# Fitting a helical minibinder to the loops of the DENND4B MABP domain

How do you grip a surface made of loops, rich in glycine and proline and nearly devoid of charge? This site on the MABP domain of mouse DENN domain-containing protein 4B offers a few exposed hydrophobic side chains, a glutamate and plenty of bare backbone. A binder has to cover the greasy parts while satisfying the polar groups it buries.

Target sequence: AEPITDVAVIARALGEEVPQGYTCIQTSAGGHPLELSAGLLGGTQPVICYRRGRDKPPLVELGVLYEGKERPKLGFQVLDTTPYSHSANLAPPGPGHPRTYLMYRRAAEGAGLHALGITDLCLVLPSKGEGTPHTYCRLPRNLNPGMWGPAVYLCYKVGL

Starting minibinder, 77 residues: DAERDFRRFLRRYGLEDASHEEILDQFIRVLAGEEDVSVEEYIETEEAFAYFLRERLGLEDKEEMRRFVREYRRRKR

Modelled complex:
Amino acid sequence: AEPITDVAVIARALGEEVPQGYTCIQTSAGGHPLELSAGLLGGTQPVICYRRGRDKPPLVELGVLYEGKERPKLGFQVLDTTPYSHSANLAPPGPGHPRTYLMYRRAAEGAGLHALGITDLCLVLPSKGEGTPHTYCRLPRNLNPGMWGPAVYLCYKVGL
Amino acid sequence: DAERDFRRFLRRYGLEDASHEEILDQFIRVLAGEEDVSVEEYIETEEAFAYFLRERLGLEDKEEMRRFVREYRRRKR
């Protein structure tokens, strides 16, 4: 499958539109509607988007950063802003939990013709009975921390 | 103890004899950031509000609680 070369977050509640060439994840792996930043009073409605291509090195690793809990791993880029320069925080507003950002590591330039890369992403909702899809890995951190919204986890698939 | 947090909330804001609507309005003000409270107080307020929604208003499900509160807030404009 064609590898994923880019990820972005957009804030739909702020009127942000899908960047050219990107696909948005709007439903869970089981087809259920998704709401990130799902606090009691609502949030920014962030949406994870990605782009596939062969024009640049693929993403090889994803992570979830809880701000103030740790520093980003070496070599990772933190998605703390949207392409439209707003906050890319995935968590609900309010002080009761950390701001939550997606982060990624890109393959080194010149990694060779057989380098493994991320080929697919999905989101799962354990509250709806969804587990990690076959052949996927689940990132361990809940994207939607706090007491009010459902837990949401990002899963990814690695391939050639 | 969520019940203790709820009773403390009522005392803090003078709501011991208040209607459910008055109590609901105060919870929403705090959680919307309209009151300047510590992080600790904010967390206690969340737990107290979950208790109130469950035990006094009969809402069992977090999805139902969110829907109710958002609808209530929208109606109040």

Every structure and binding effect here comes from computational prediction, with nothing measured.

Initially, binder helices 3 and 4 meet three target patches: Leu40 and Leu41 with nearby Glu35, the Pro95 and Gly96 turn, and Met147 with Trp148. Each variant is made from the running best and compared with it.

## Variant 1: Ile43Arg, Phe49Val, Lys62Ser

On binder helix 3, Ile43 rests on target Gly96 and Phe49 on target Leu40. Lys62, on helix 4, touches target Met147 and Trp148 and hydrogen bonds to the Met147 backbone.

The three swaps give a predicted gain and become the running best. Arg43 hydrogen bonds to the Gly96 backbone, Val49 touches both Leu40 and Trp148, and Ser62 keeps only Trp148. Binder Ile28 and Leu31 now reach target Leu41. Smaller side chains may let helix 2 settle closer, but no single swap can take the credit.

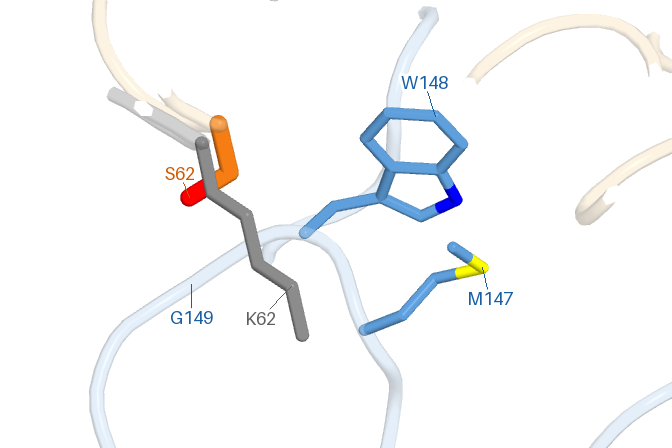
Lys62Ser beside target Met147 and Trp148, with the old side chain gray, the new one orange and target residues blue. Throughout, dashed lines are the polar contacts of just the one model drawn; the text follows the consensus of the predictions, so the two can differ.

## Variant 2: Ala32Pro, Arg66Leu

Binder Ala32, on helix 2, only grazes target Leu41. Arg66, on helix 4, forms a salt bridge with target Glu35, lies against Ala38, Leu40 and Trp148, and hydrogen bonds to the backbone of Gly39 and Trp148.

The result is a large predicted loss, and the pair is dropped. No reliable bound arrangement emerges. Leucine cannot supply arginine's polar interactions, and proline may distort helix 2, so either could be responsible.

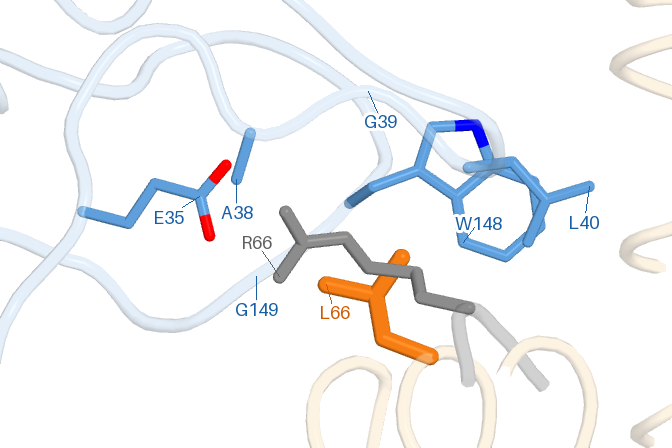
Arg66Leu with target Glu35, Gly39, Leu40 and Trp148.

## Variant 3: Asp5Ala, His20Asn, Ser62Pro

Binder Asp5 and His20, on helices 1 and 2, make no lasting target contact, while Ser62 touches target Trp148.

Predicted binding is about the same, so the running best stands. Ala5 and Asn20 stay out of the interface, and Pro62 keeps the Trp148 contact, suggesting that the serine hydroxyl is dispensable.

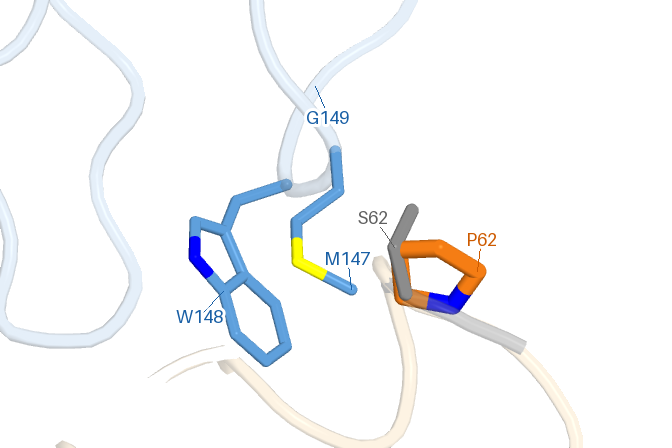
Ser62Pro near target Met147, Trp148 and Gly149.

## Variant 4: Ile28Leu, Ala50Tyr, Arg66Ile

Binder Ile28 touches target Leu41, Ala50 on helix 3 touches target Trp148, and Arg66 links target Glu35 with the backbone of two loops.

This combination is computed to be unfavorable and is discarded. Leu28 scarcely reaches Leu41, while Tyr50 meets target Met147 as well as Trp148. Ile66 still lies against target Leu40 and Trp148 but makes no salt bridge or hydrogen bonds there. Losing those is a plausible cost, although the other swaps may contribute.

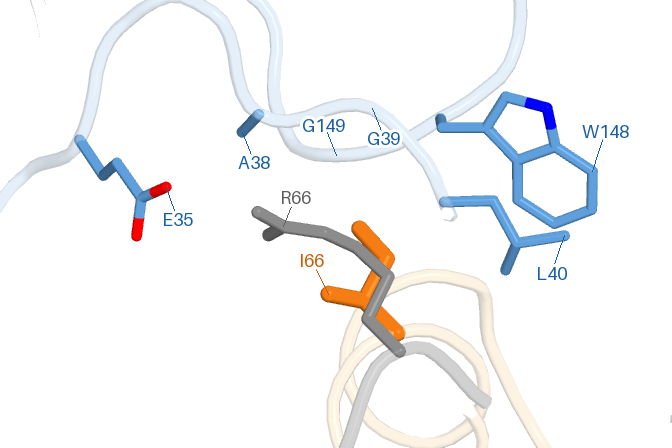
Arg66Ile among target Glu35, Gly39, Leu40 and Trp148.

## Variant 5: Tyr42Phe, Glu47Arg

On binder helix 3, Tyr42 covers target Pro95 and Gly96, and Glu47 brushes target Met147.

The pair is computed to be roughly neutral and is not kept. Phe42 covers the same residues, and Arg47 stays peripheral. The ring, rather than its hydroxyl, seems to provide the packing at position 42.

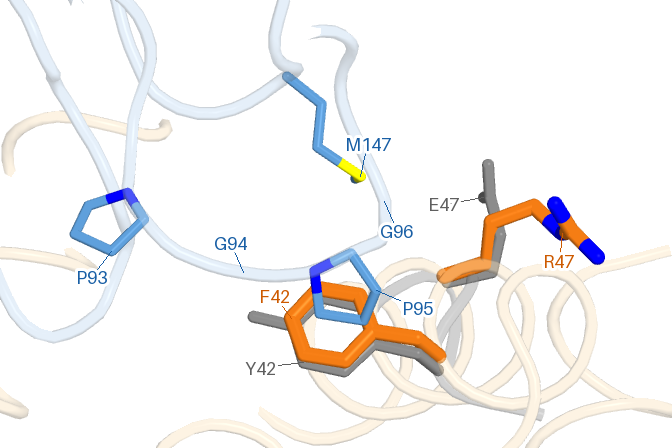
Tyr42Phe and Glu47Arg with target Pro95, Gly96 and Met147.

## Variant 6: Val39Pro, Tyr42Phe

Binder Val39, early in helix 3, lightly touches target Pro95, beside the contact that Tyr42 makes with Pro95 and Gly96.

This variant is expected to be a stronger binder and becomes the running best. Pro39 skims Pro95 and Gly96, and Phe42 extends to target Gly94. Since Tyr42Phe brings no gain alongside Glu47Arg, the proline or the pairing probably matters. Proline often suits a helix's first turn and may help position the ring over this flat, glycine-rich loop.

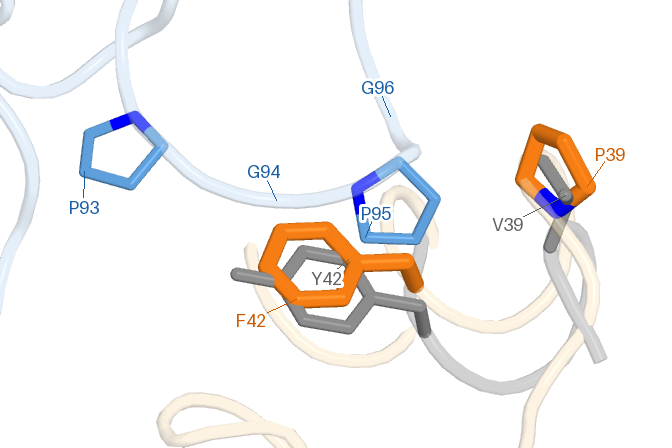
Val39Pro and Tyr42Phe beside target Pro93 through Gly96.

## Variant 7: Phe42Ile, Arg73Tyr

Binder Phe42 spans target Gly94 to Gly96, and Arg73, on helix 4, leans on target Leu41.

A large predicted loss follows, leaving the running best in place. Tyr73 still touches Leu41, but Ile42 misses Gly94, and binder Arg43 loses its packing against Gly96. A branched side chain probably covers this loop less well than a flat ring, though Tyr73 cannot be cleared.

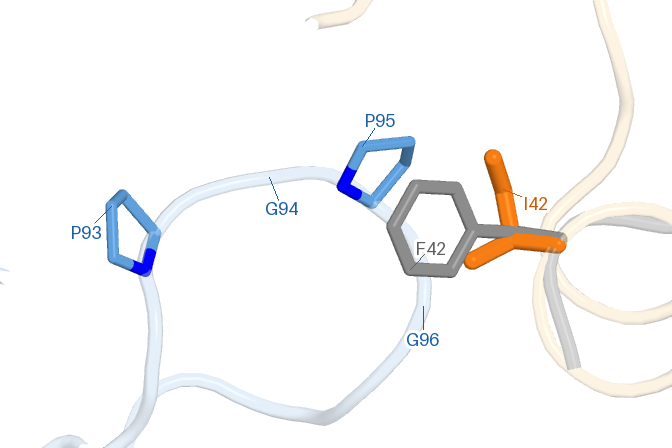
Phe42Ile with target Gly94, Pro95 and Gly96.

## Variant 8: Glu47Arg, Ser62Pro

In the running best, binder Glu47 lies against target Met147 and Ser62 against target Trp148.

Computed binding hardly moves, and neither swap is retained. Arg47 only grazes Met147, while Pro62 holds on to Trp148. A second tolerated charge reversal suggests that charge matters little at position 47.

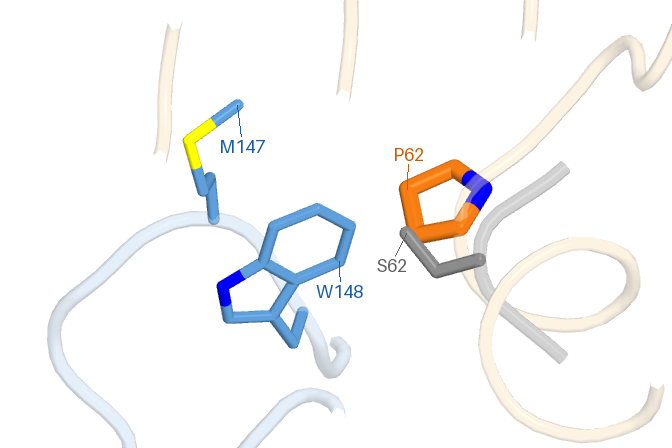
Ser62Pro next to target Met147 and Trp148.

## Variant 9: Asp36Lys, Arg43Ile, Ser62Pro

Asp36 sits in a binder loop without steady target contact. Arg43 touches target Gly96 and hydrogen bonds to its backbone, and Ser62 touches target Trp148.

The prediction is essentially unchanged, as is the running best. Lys36 stays unengaged, Pro62 retains Trp148, and Ile43 meets Gly96 without the hydrogen bond, which therefore looks optional.

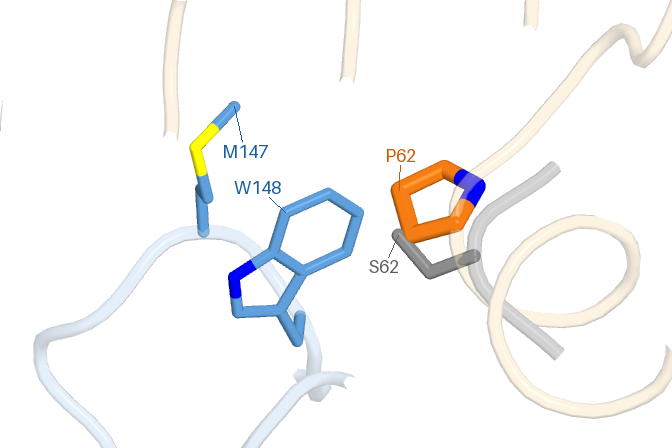
Ser62Pro with target Met147 and Trp148.

## Variant 10: Leu31Ala, Glu41Gln, Ser62Pro

Binder Leu31 reaches from helix 2 to both target Leu40 and Leu41. Glu41, on helix 3, has no steady target partner, and Ser62 touches target Trp148.

The variant is expected to be a weaker binder and is set aside. Ala31 reaches only Leu41, and binder Leu53 also loses Leu40. Gln41 remains outside the interface, and Pro62, tolerated earlier, keeps Trp148. Thinner hydrophobic cover over Leu40 is thus the likeliest cause.

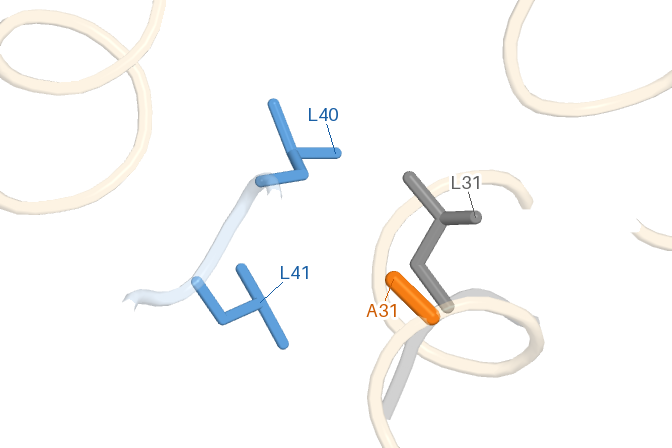
Leu31Ala opposite target Leu40 and Leu41.

## Variant 11: Asp5Ala, Ser62Asn

Binder Asp5 has no regular target partner, and Ser62 contacts only target Trp148.

No appreciable change is predicted, so neither swap is carried forward. Ala5 remains uninvolved, while Asn62 adds hydrogen bonds to the backbone of target Met147 and Trp148. These may merely repay the cost of stripping water from the polar groups.

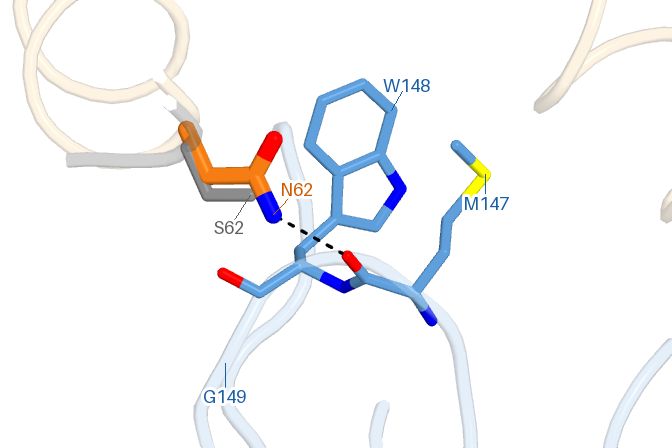
Ser62Asn alongside target Met147, Trp148 and Gly149.

## Variant 12: Arg43Tyr, Met65Tyr

Binder Arg43 hydrogen bonds to target Gly96, and Met65, on helix 4, rests against target Trp148.

These swaps are computed to be strongly unfavorable and are rejected. The complex is too uncertain for contacts to explain why. A rigid ring may not fit where flexible methionine adapts to the tryptophan, but Tyr43 could also be at fault.

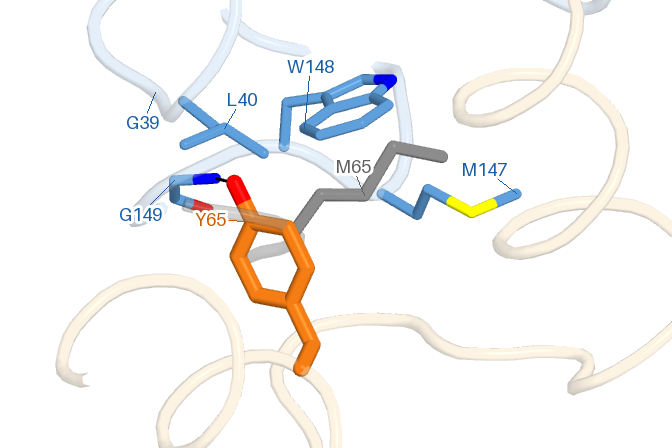
Met65Tyr, with the old binder laid onto the new pose, near target Leu40, Met147 and Trp148.

## Variant 13: Ser62Tyr, Arg73Asp

Binder Ser62 touches target Trp148, and Arg73 touches target Leu41.

A slight predicted gain makes this the running best. Tyr62 stretches across target Trp148, Gly149 and Pro150, whereas Asp73 barely reaches Leu41. Binder Arg70 gains a salt bridge to target Glu35 and a hydrogen bond to the Gly39 backbone, while Arg66 trades its Gly39 bond for one to Trp148. Either the broader ring contact or the rearranged arginines could supply the small benefit.

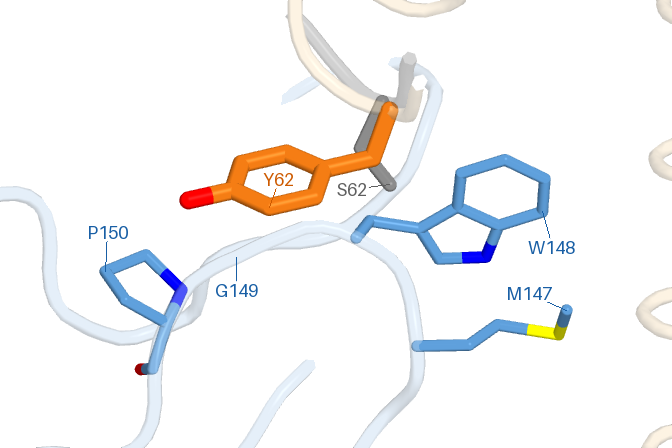
Ser62Tyr with target Trp148, Gly149 and Pro150.

## Variant 14: Phe42Tyr, Tyr62Lys

Both swaps restore starting residues. Binder Phe42 covers target Gly94 to Gly96, and Tyr62 covers target Trp148 to Pro150.

The double reversion brings a predicted loss and is not adopted. Tyr42 loses Gly96, and binder Arg43 loses its hydrogen bond there. Lys62 regains the target Met147 backbone but gives up Gly149 and Pro150. Reduced coverage of either loop could account for the result.

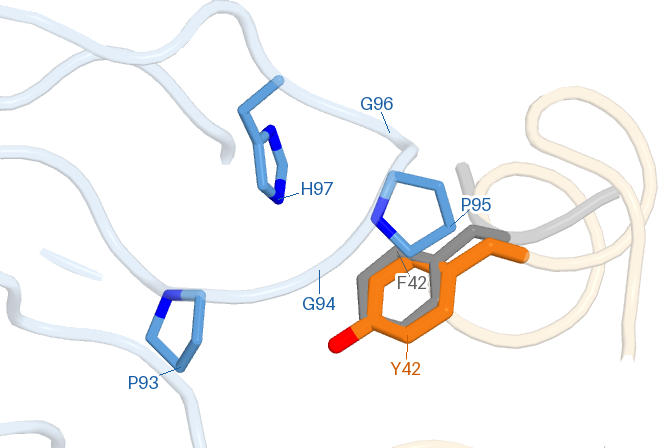
Phe42Tyr beside target Pro93 through His97.

## Variant 15: Ser38Thr, Glu47Ile

Ser38, in a binder loop, skims target Pro95, and Glu47 touches target Met147.

Predicted binding stays level, and the running best is retained. Thr38 and Ile47 make only glancing contacts with the same partners, consistent with tolerant positions at the rim.

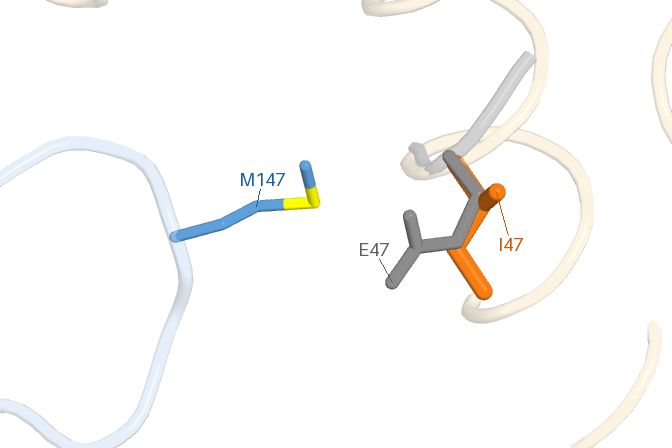
Glu47Ile near target Met147.

## What this target wants from a binder

The overall best is variant 13, a large predicted gain over the start. It carries Val39Pro, Tyr42Phe, Ile43Arg, Phe49Val, Lys62Tyr and Arg73Asp.

Final sequence: DAERDFRRFLRRYGLEDASHEEILDQFIRVLAGEEDVSPEEFRETEEAVAYFLRERLGLEDYEEMRRFVREYDRRKR

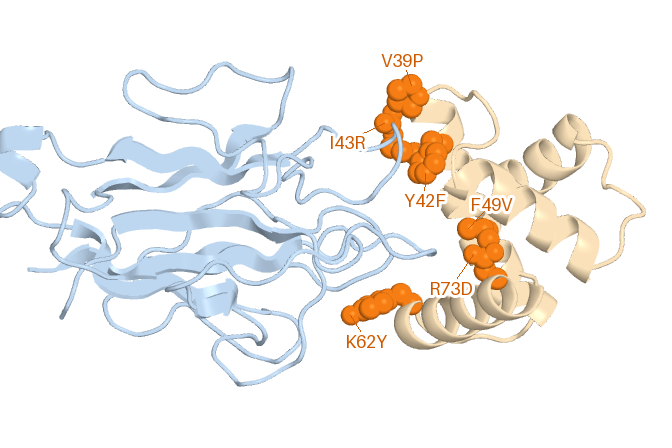
The final complex, with the target pale blue, the binder pale orange and side chains that differ from the start as orange spheres.

The predictions favor hydrophobic cover for target Leu40 and Leu41, supplied by binder Ile28, Leu31, Val49, Leu53 and Val69. Target Trp148 is enclosed by binder Val49, Tyr62, Met65 and Arg66, with a hydrogen bond from Glu46. Over target Gly94 to Gly96, they favor a flat phenylalanine at binder position 42, paired with proline at 39. Binder Arg66 and Arg70 provide the polar anchors, reaching target Glu35 and exposed loop backbone.

Binder positions 5, 20, 36, 38 and 47 appear tolerant. Position 62 accepts several side chains, and extra hydrogen bonds there bring no evident predicted benefit. The predictions argue against aliphatic residues at 66, isoleucine at 42, alanine at 31, proline at 32, and tyrosines at 43 and 65 together, though each of these warnings comes from swaps made in combination.